# Design review: a minibinder for angio-associated migratory cell protein

The target is angio-associated migratory cell protein from rosids, possibly a single domain of it, and the binder is a helical protein of 70 residues.

Target sequence: MSSQGHPYHTEEITCMAISPDSTLALTGSKDGSVHIVNLTTGKVVSSLVSHTDSIECVSFGPSHGPSSLWAATGGMDQKLIIWDLQHSMPRSTCEHEDGVTCLTWLGASNYLATGCVDGKVRLWDGRSGDCIKTFGGHDAAIQSLSVCANRNFIVSVSIDETARVFEIAEFL

Starting design: SLLQRAADNPGELEKFPKEIDEALRNGEVTFEEVRELMRELVKNATPESSRPVYRFVKDIRAIMAAIAAQ

Backbone model:
Amino acid sequence: MSSQGHPYHTEEITCMAISPDSTLALTGSKDGSVHIVNLTTGKVVSSLVSHTDSIECVSFGPSHGPSSLWAATGGMDQKLIIWDLQHSMPRSTCEHEDGVTCLTWLGASNYLATGCVDGKVRLWDGRSGDCIKTFGGHDAAIQSLSVCANRNFIVSVSIDETARVFEIAEFL
Amino acid sequence: SLLQRAADNPGELEKFPKEIDEALRNGEVTFEEVRELMRELVKNATPESSRPVYRFVKDIRAIMAAIAAQ
């Protein structure tokens, strides 16, 4: 994508994701702005306005039909927000005790996991915004999460250079 | 020194990744010295410095990965 004339080059982009059909990008910035960009035209087609601090993680979520795509965004304002992209509106907001650093959808489901500056991994129901389970064990911020394809396990990595494995199937 | 200034100011870490990027590219600091700085910052983090330290570590790791790819 060309950088000429597009206003997002004046804001530091911190994260991005590509939609499953490769037609859209979801971008997050240090100022809390979130944009959806059409990859063919290069134009911003929507802005998701709610976060009040740096965006640290974004992802497209499951499709509920051709026009029912969801997204998730997490940031230093301590919120994970689940978005209804058809209406560009929050569906649910998941409050954390510190900045949200990473997120992953748990397969093709409405469940998510998040990592947080407080070193905890949390599982969420994206429909309701309810916290299903909180896992501790790291002494510093979570850097990344990875879920296995069968959703039996999630692996977290912390900036303290440790990794942990959590059994999650019983909570989904 | 640059790395000592970062170590002494964990609440103001956002300014340092650009300077460290330049110092790594110019050979003024080594990857090992920067790794030791990151470990020290993580070990000594307080609730007040935890977010700046997280961001710093993430930014520095991205910088080092970019340099190594060249």

All structures and effects on binding here are computed, so they are plausible estimates and not measurements.

The binder sits mainly on its helix 4. Y54 rests against target M76, T101, A141 and I159, and V57 also meets I159. R51 lies along target M76 and V117 and forms a salt bridge with D98. R55 and K58 pair with target E56, while R61 hydrogen-bonds to target Q143. From helix 3, R39 pairs with target E161 and V42 contacts target I159 and D160.

Each round mutates the baseline, the best binder so far.

## The contact face of helix 4

Round 1 tests S50F/R61K. S50 grazes target D98 and V117, and R61 bonds to target Q143. The pair appears to impair predicted binding severely, and no reliable pose emerges. Phenylalanine may be too bulky here, though its effect cannot be separated from the lysine's.

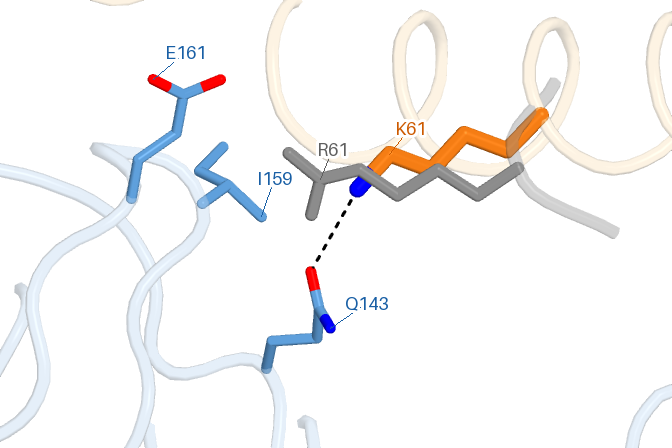
R61K near target Q143, I159 and E161, with the old side chain gray, the new one orange and target residues blue. The close-ups each come from a single predicted structure, whose polar contacts are dashed; the discussion ignores those that don't recur across predictions.

Round 2 makes Y54E, replacing the ring that lies against target M76, T101, A141 and I159. This binder is predicted to be a far weaker hit than the baseline and has no convincing placement. A charged carboxylate is probably a poor substitute on such a largely nonpolar patch.

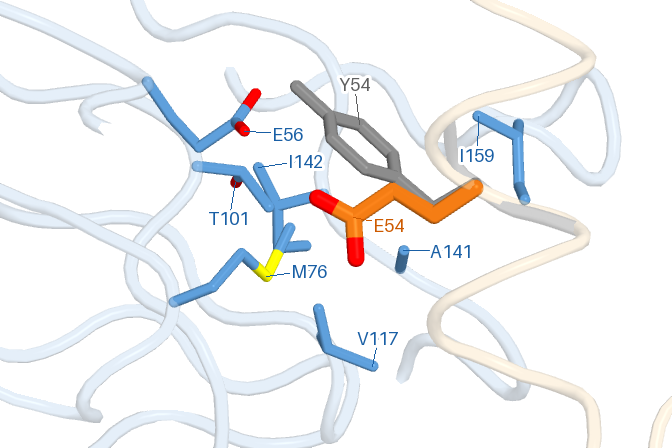
Y54E laid onto the earlier pose, among target M76, T101, A141 and I159.

Round 3 combines R55Y/R61T, changing the partners of target E56 and Q143. The pair seems inconsequential for predicted binding and is not kept. Y55 hydrogen-bonds to target E56 and leans on it and M76, T61 makes no lasting contact, and binder R51 gains a salt bridge to target D53. These gains may offset the losses.

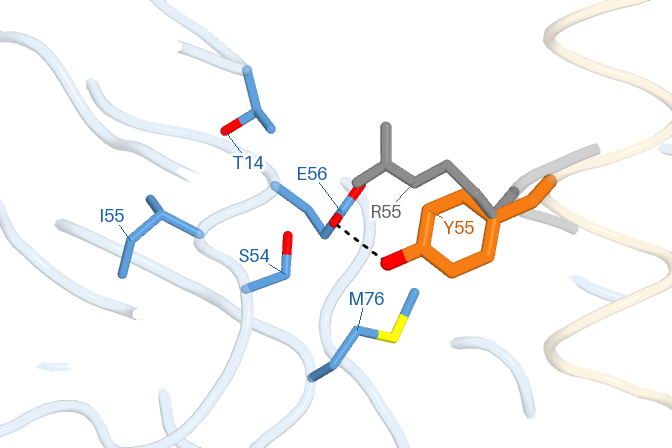
R55Y beside target S54, E56 and M76.

Round 4 tries R51K/R55E. R51 contacts target M76, V117 and D98, and R55 pairs with target E56. The mutations sharply weaken predicted affinity, leaving the pose uncertain. Glutamate could repel target E56, and lysine may not reproduce arginine's packing, but neither is tested alone.

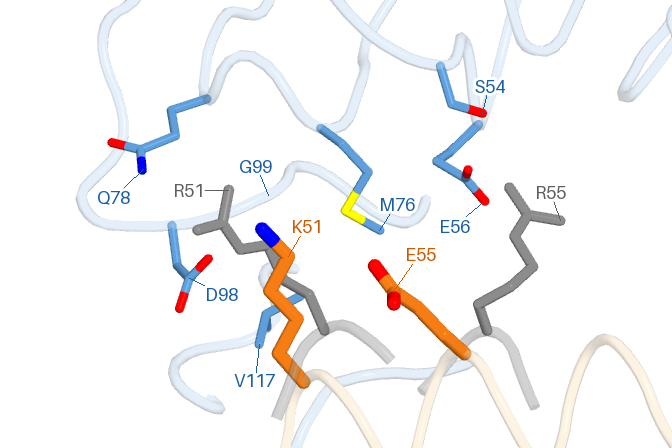
R51K/R55E with target E56, M76, D98 and V117.

Round 5 makes R55Q, removing the charge from one partner of target E56. Under this mutation, predicted affinity holds steady, and the baseline stays. Q55 only brushes target E56 and M76, while binder R61 gains a salt bridge to target E161. The bridge from position 55 looks dispensable, perhaps because binder K58 also pairs with E56.

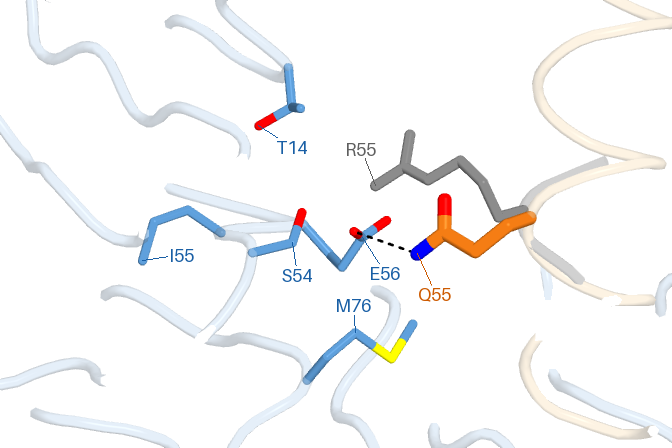
R55Q beside target S54, E56 and M76.

## The interface margins and supporting helices

Round 6 introduces I60T at a helix 4 position with no persistent target contact. It appears to improve predicted binding and enters the baseline. T60 does not engage the target either, so the contacts do not explain the gain.

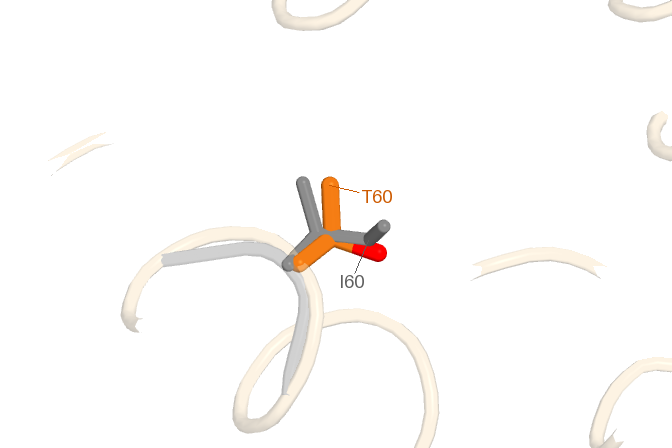
I60T, with no target residue close enough to be drawn.

Round 7 tests R39E/V53S. R39 pairs with target E161, and V53 lightly touches target I159. The variant is a much weaker predicted hit, with no dependable pose. Repulsion between binder E39 and target E161 is a likely contributor, although serine could also loosen local packing.

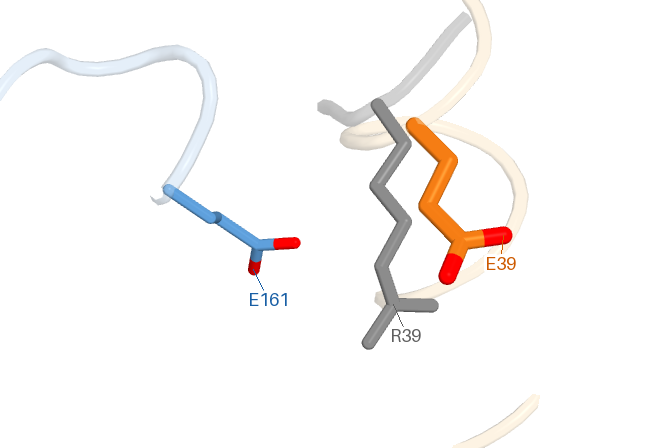
R39E laid onto the earlier pose, near target E161.

Round 8 makes S50A/R61Q. S50 skims target D98 and V117, and in this baseline R61 hydrogen-bonds to target Q143 and the I159 backbone. The pair seems favorable to predicted binding, and both mutations carry forward. A50 just reaches V117, and Q61 keeps only the Q143 bond. Alanine may stabilize the helix while glutamine preserves a polar contact, but the credit cannot be divided.

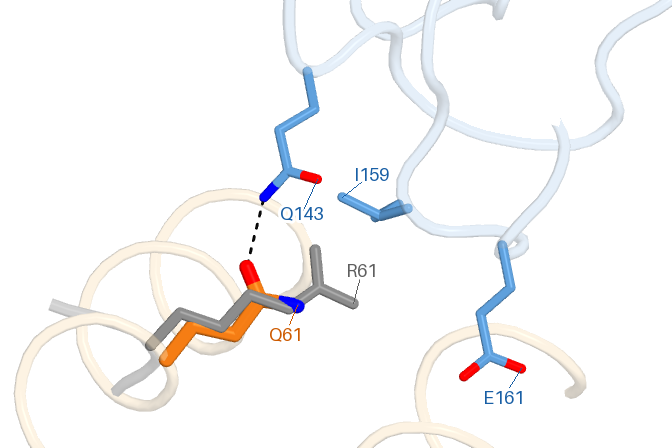
R61Q with target Q143, I159 and E161.

Round 9 places E19L in helix 2, where the glutamate has no regular contact with the target. The mutation greatly weakens predicted affinity, and the binder cannot be placed reliably. Interface contacts offer no explanation, though an effect on the binder's own fold is possible.

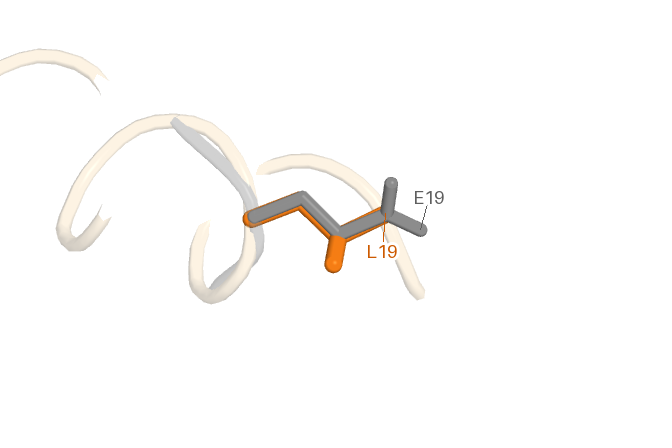
E19L laid onto the earlier pose, with no target residue near enough to show.

## Around target D98 and V117

Round 10 combines E36Q/P47K, in helices 3 and 4, where neither original residue holds a target contact. Predicted affinity goes up, and both join the baseline. K47 forms a salt bridge with target D98, while Q36 stays out of the interface. A second positive partner for D98 is a plausible cause, although E36Q also removes negative charge from a binder facing an acidic site.

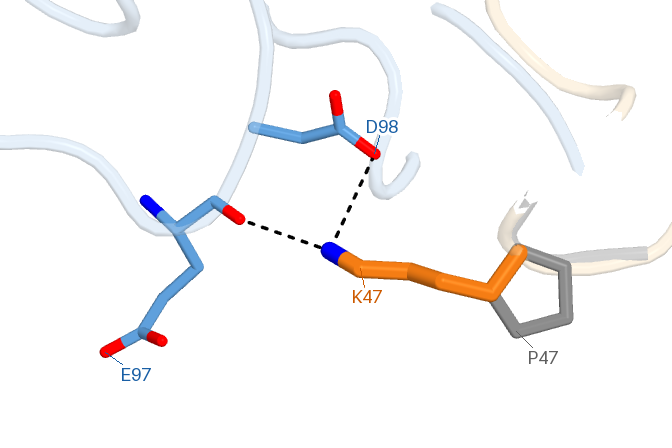
P47K near target E97 and D98.

Round 11 makes A50I, enlarging a residue that only grazes target V117. It appears to impair predicted binding badly. I50 does settle against V117, but binder R51 loses its own packing there and gains a salt bridge to target D53. The branched side chain may be displacing the arginine, so that a new contact costs a more useful one.

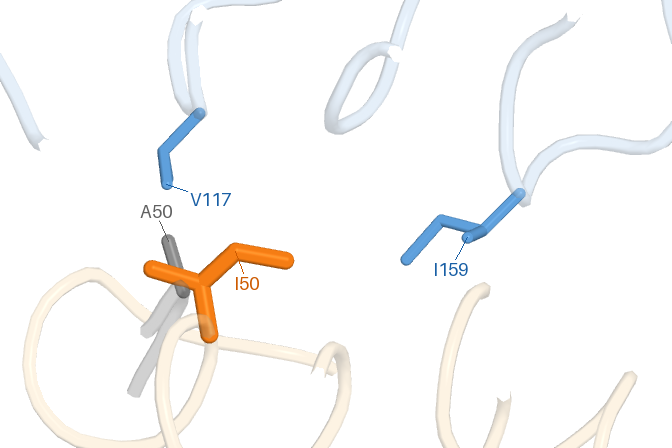
A50I with target V117 and I159.

## The nonpolar patch and its polar rim

Round 12 tries K47E/Y54H. K47 pairs with target D98, and Y54 covers target M76, T101, A141 and I159. This binder is predicted to be a far weaker hit and lacks a trustworthy pose. Both charge repulsion at D98 and poorer coverage of the patch could contribute.

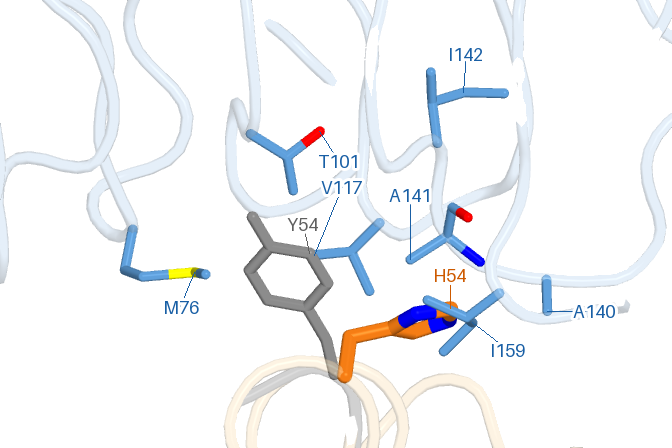
Y54H laid onto the earlier pose, near target M76, T101, A141 and I159.

Round 13 tests A50G/R55Y. A50 sits at the edge of target V117, and R55 pairs with target E56. The combination seems highly unfavorable to predicted binding, and its placement is unresolved. Since R55Y is tolerated in round 3, suspicion falls on glycine destabilizing helix 4, but the backgrounds differ and A50G is not isolated.

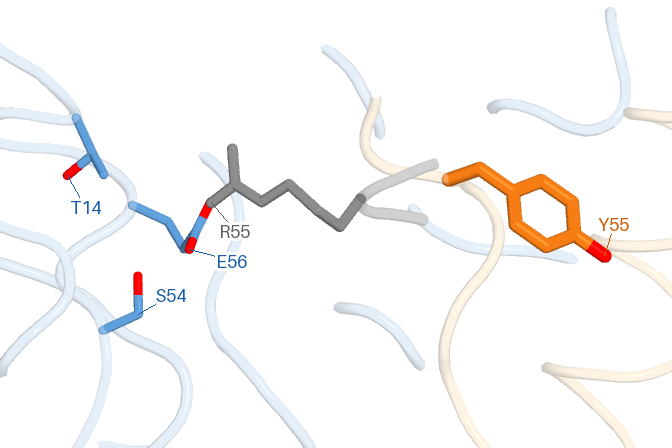
R55Y laid onto the earlier pose, beside target T14, S54 and E56.

Round 14 makes Y54H alone, again changing the ring over target M76, T101, A141 and I159. It strongly weakens predicted affinity and yields no settled pose. Histidine is aromatic but smaller and more polar, so it probably fills the patch poorly. This mutation could account for round 12 by itself, leaving the effect of K47E unknown.

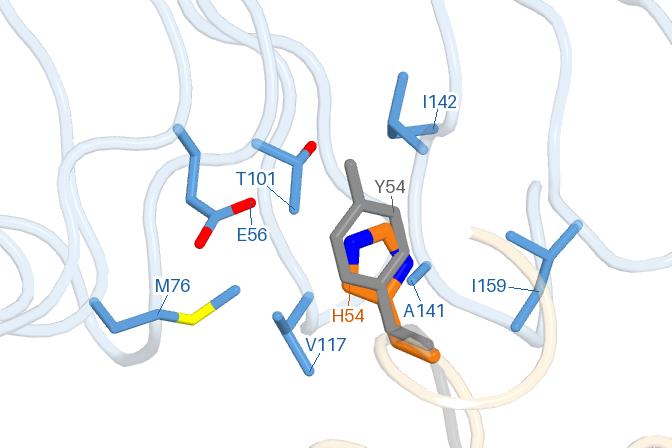
Y54H among target M76, T101, A141 and I159.

Round 15 combines R39K/Q61H. R39 lies against target E161 and forms a salt bridge with it, while Q61 bonds to target Q143. Under this pair, predicted affinity goes down, though less steeply than in the previous round. K39 and H61 each keep only a glancing contact with those partners. Lysine may lack arginine's reach, and histidine may lack glutamine's bonding geometry.

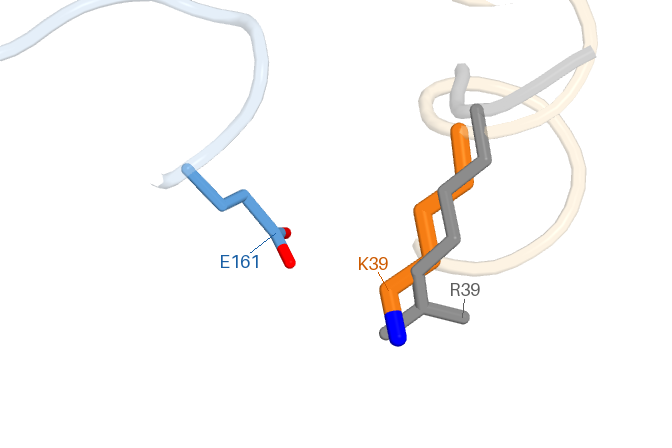
R39K beside target E161.

Round 16 makes Y54L, offering an aliphatic side chain to the tyrosine's partners, target M76, T101, A141 and I159. It appears to impair predicted binding severely, with no credible pose. Hydrophobicity alone seems insufficient. Taken with the glutamate and histidine variants, this suggests a need for tyrosine's size and flat shape, and possibly its hydroxyl.

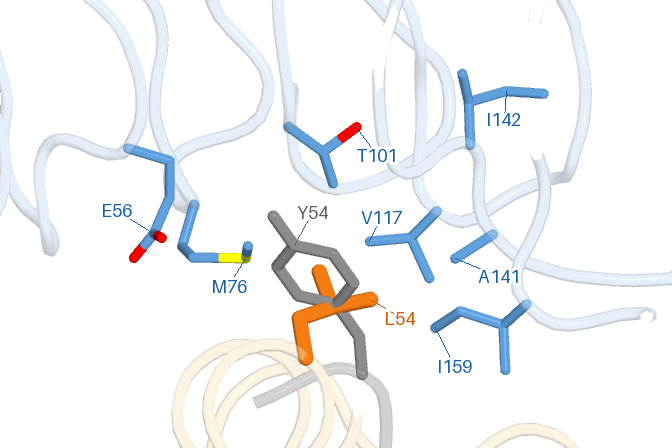
Y54L among target M76, T101, A141 and I159.

Round 17 tests V42K/Q61N. V42 rests on target I159 and D160, and Q61 bonds to target Q143. The result is a much weaker predicted hit whose position on the target is unclear. Lysine may fit the valine's space poorly despite the nearby acids, and asparagine may be too short to reach Q143.

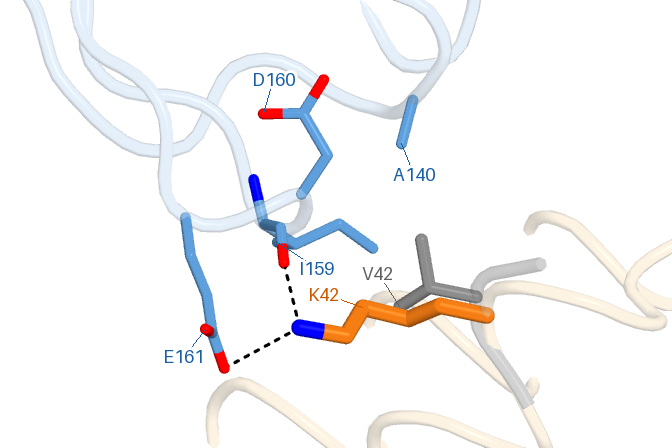
V42K near target A140, I159, D160 and E161.

Round 18 makes R51E, reversing the charge of a residue that lies along target M76 and V117 and pairs with D98. It seems strongly unfavorable to predicted binding. The binder adopts a different pose, with E51 against target E12 and hydrogen-bonded to the backbone of target I13. Repulsion from D98 and lost packing probably disfavor the original arrangement.

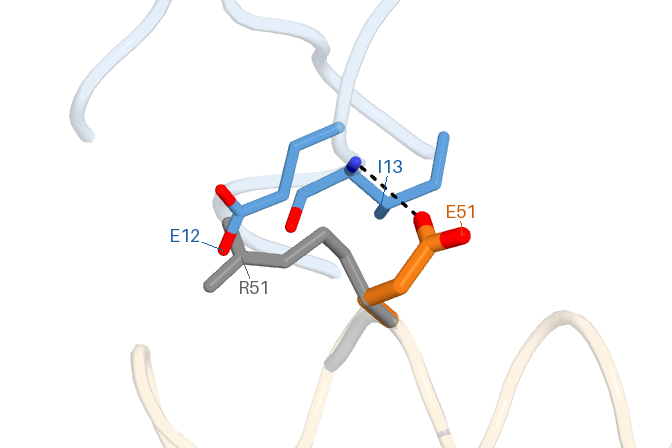
R51E near target E12 and I13, with the old binder laid onto the new pose.

## The whole interface

The best design is the baseline set in round 10, carrying E36Q/P47K/S50A/I60T/R61Q. It is predicted to bind far better than the starting design, and its interface is modelled with confidence.

Final design: SLLQRAADNPGELEKFPKEIDEALRNGEVTFEEVRQLMRELVKNATKESARPVYRFVKDTQAIMAAIAAQ

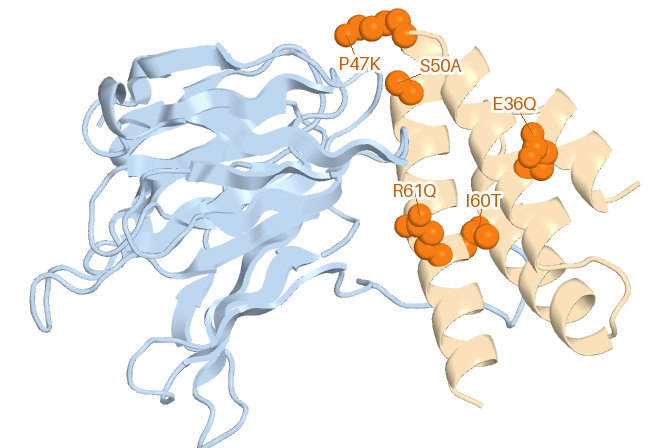
The final complex, with the target pale blue, the binder pale orange and side chains that differ from the start as orange spheres.

The predictions favor tyrosine at binder position 54, covering target M76, T101, A141 and I159, with binder V42 and V57 also meeting I159. Around this center they favor positive side chains facing the target's acids: R39 for E161, and K47 and R51 for D98. Binder K58 pairs with target E56, though it is never varied. Position 55 can give up its charge for glutamine.

Alanine at binder position 50 and glutamine at 61, which bonds to target Q143, are favored as a pair, as are Q36 and K47. Threonine is favored at 60 without any lasting target contact.

The predictions argue most directly against replacing binder Y54 with glutamate, histidine or leucine, reversing the charge at 51, placing isoleucine at 50, or putting leucine at 19, outside the interface. Evidence from paired mutations also cautions against acids at 39 or 55, lysine at 39 or 42, and glycine or phenylalanine at 50.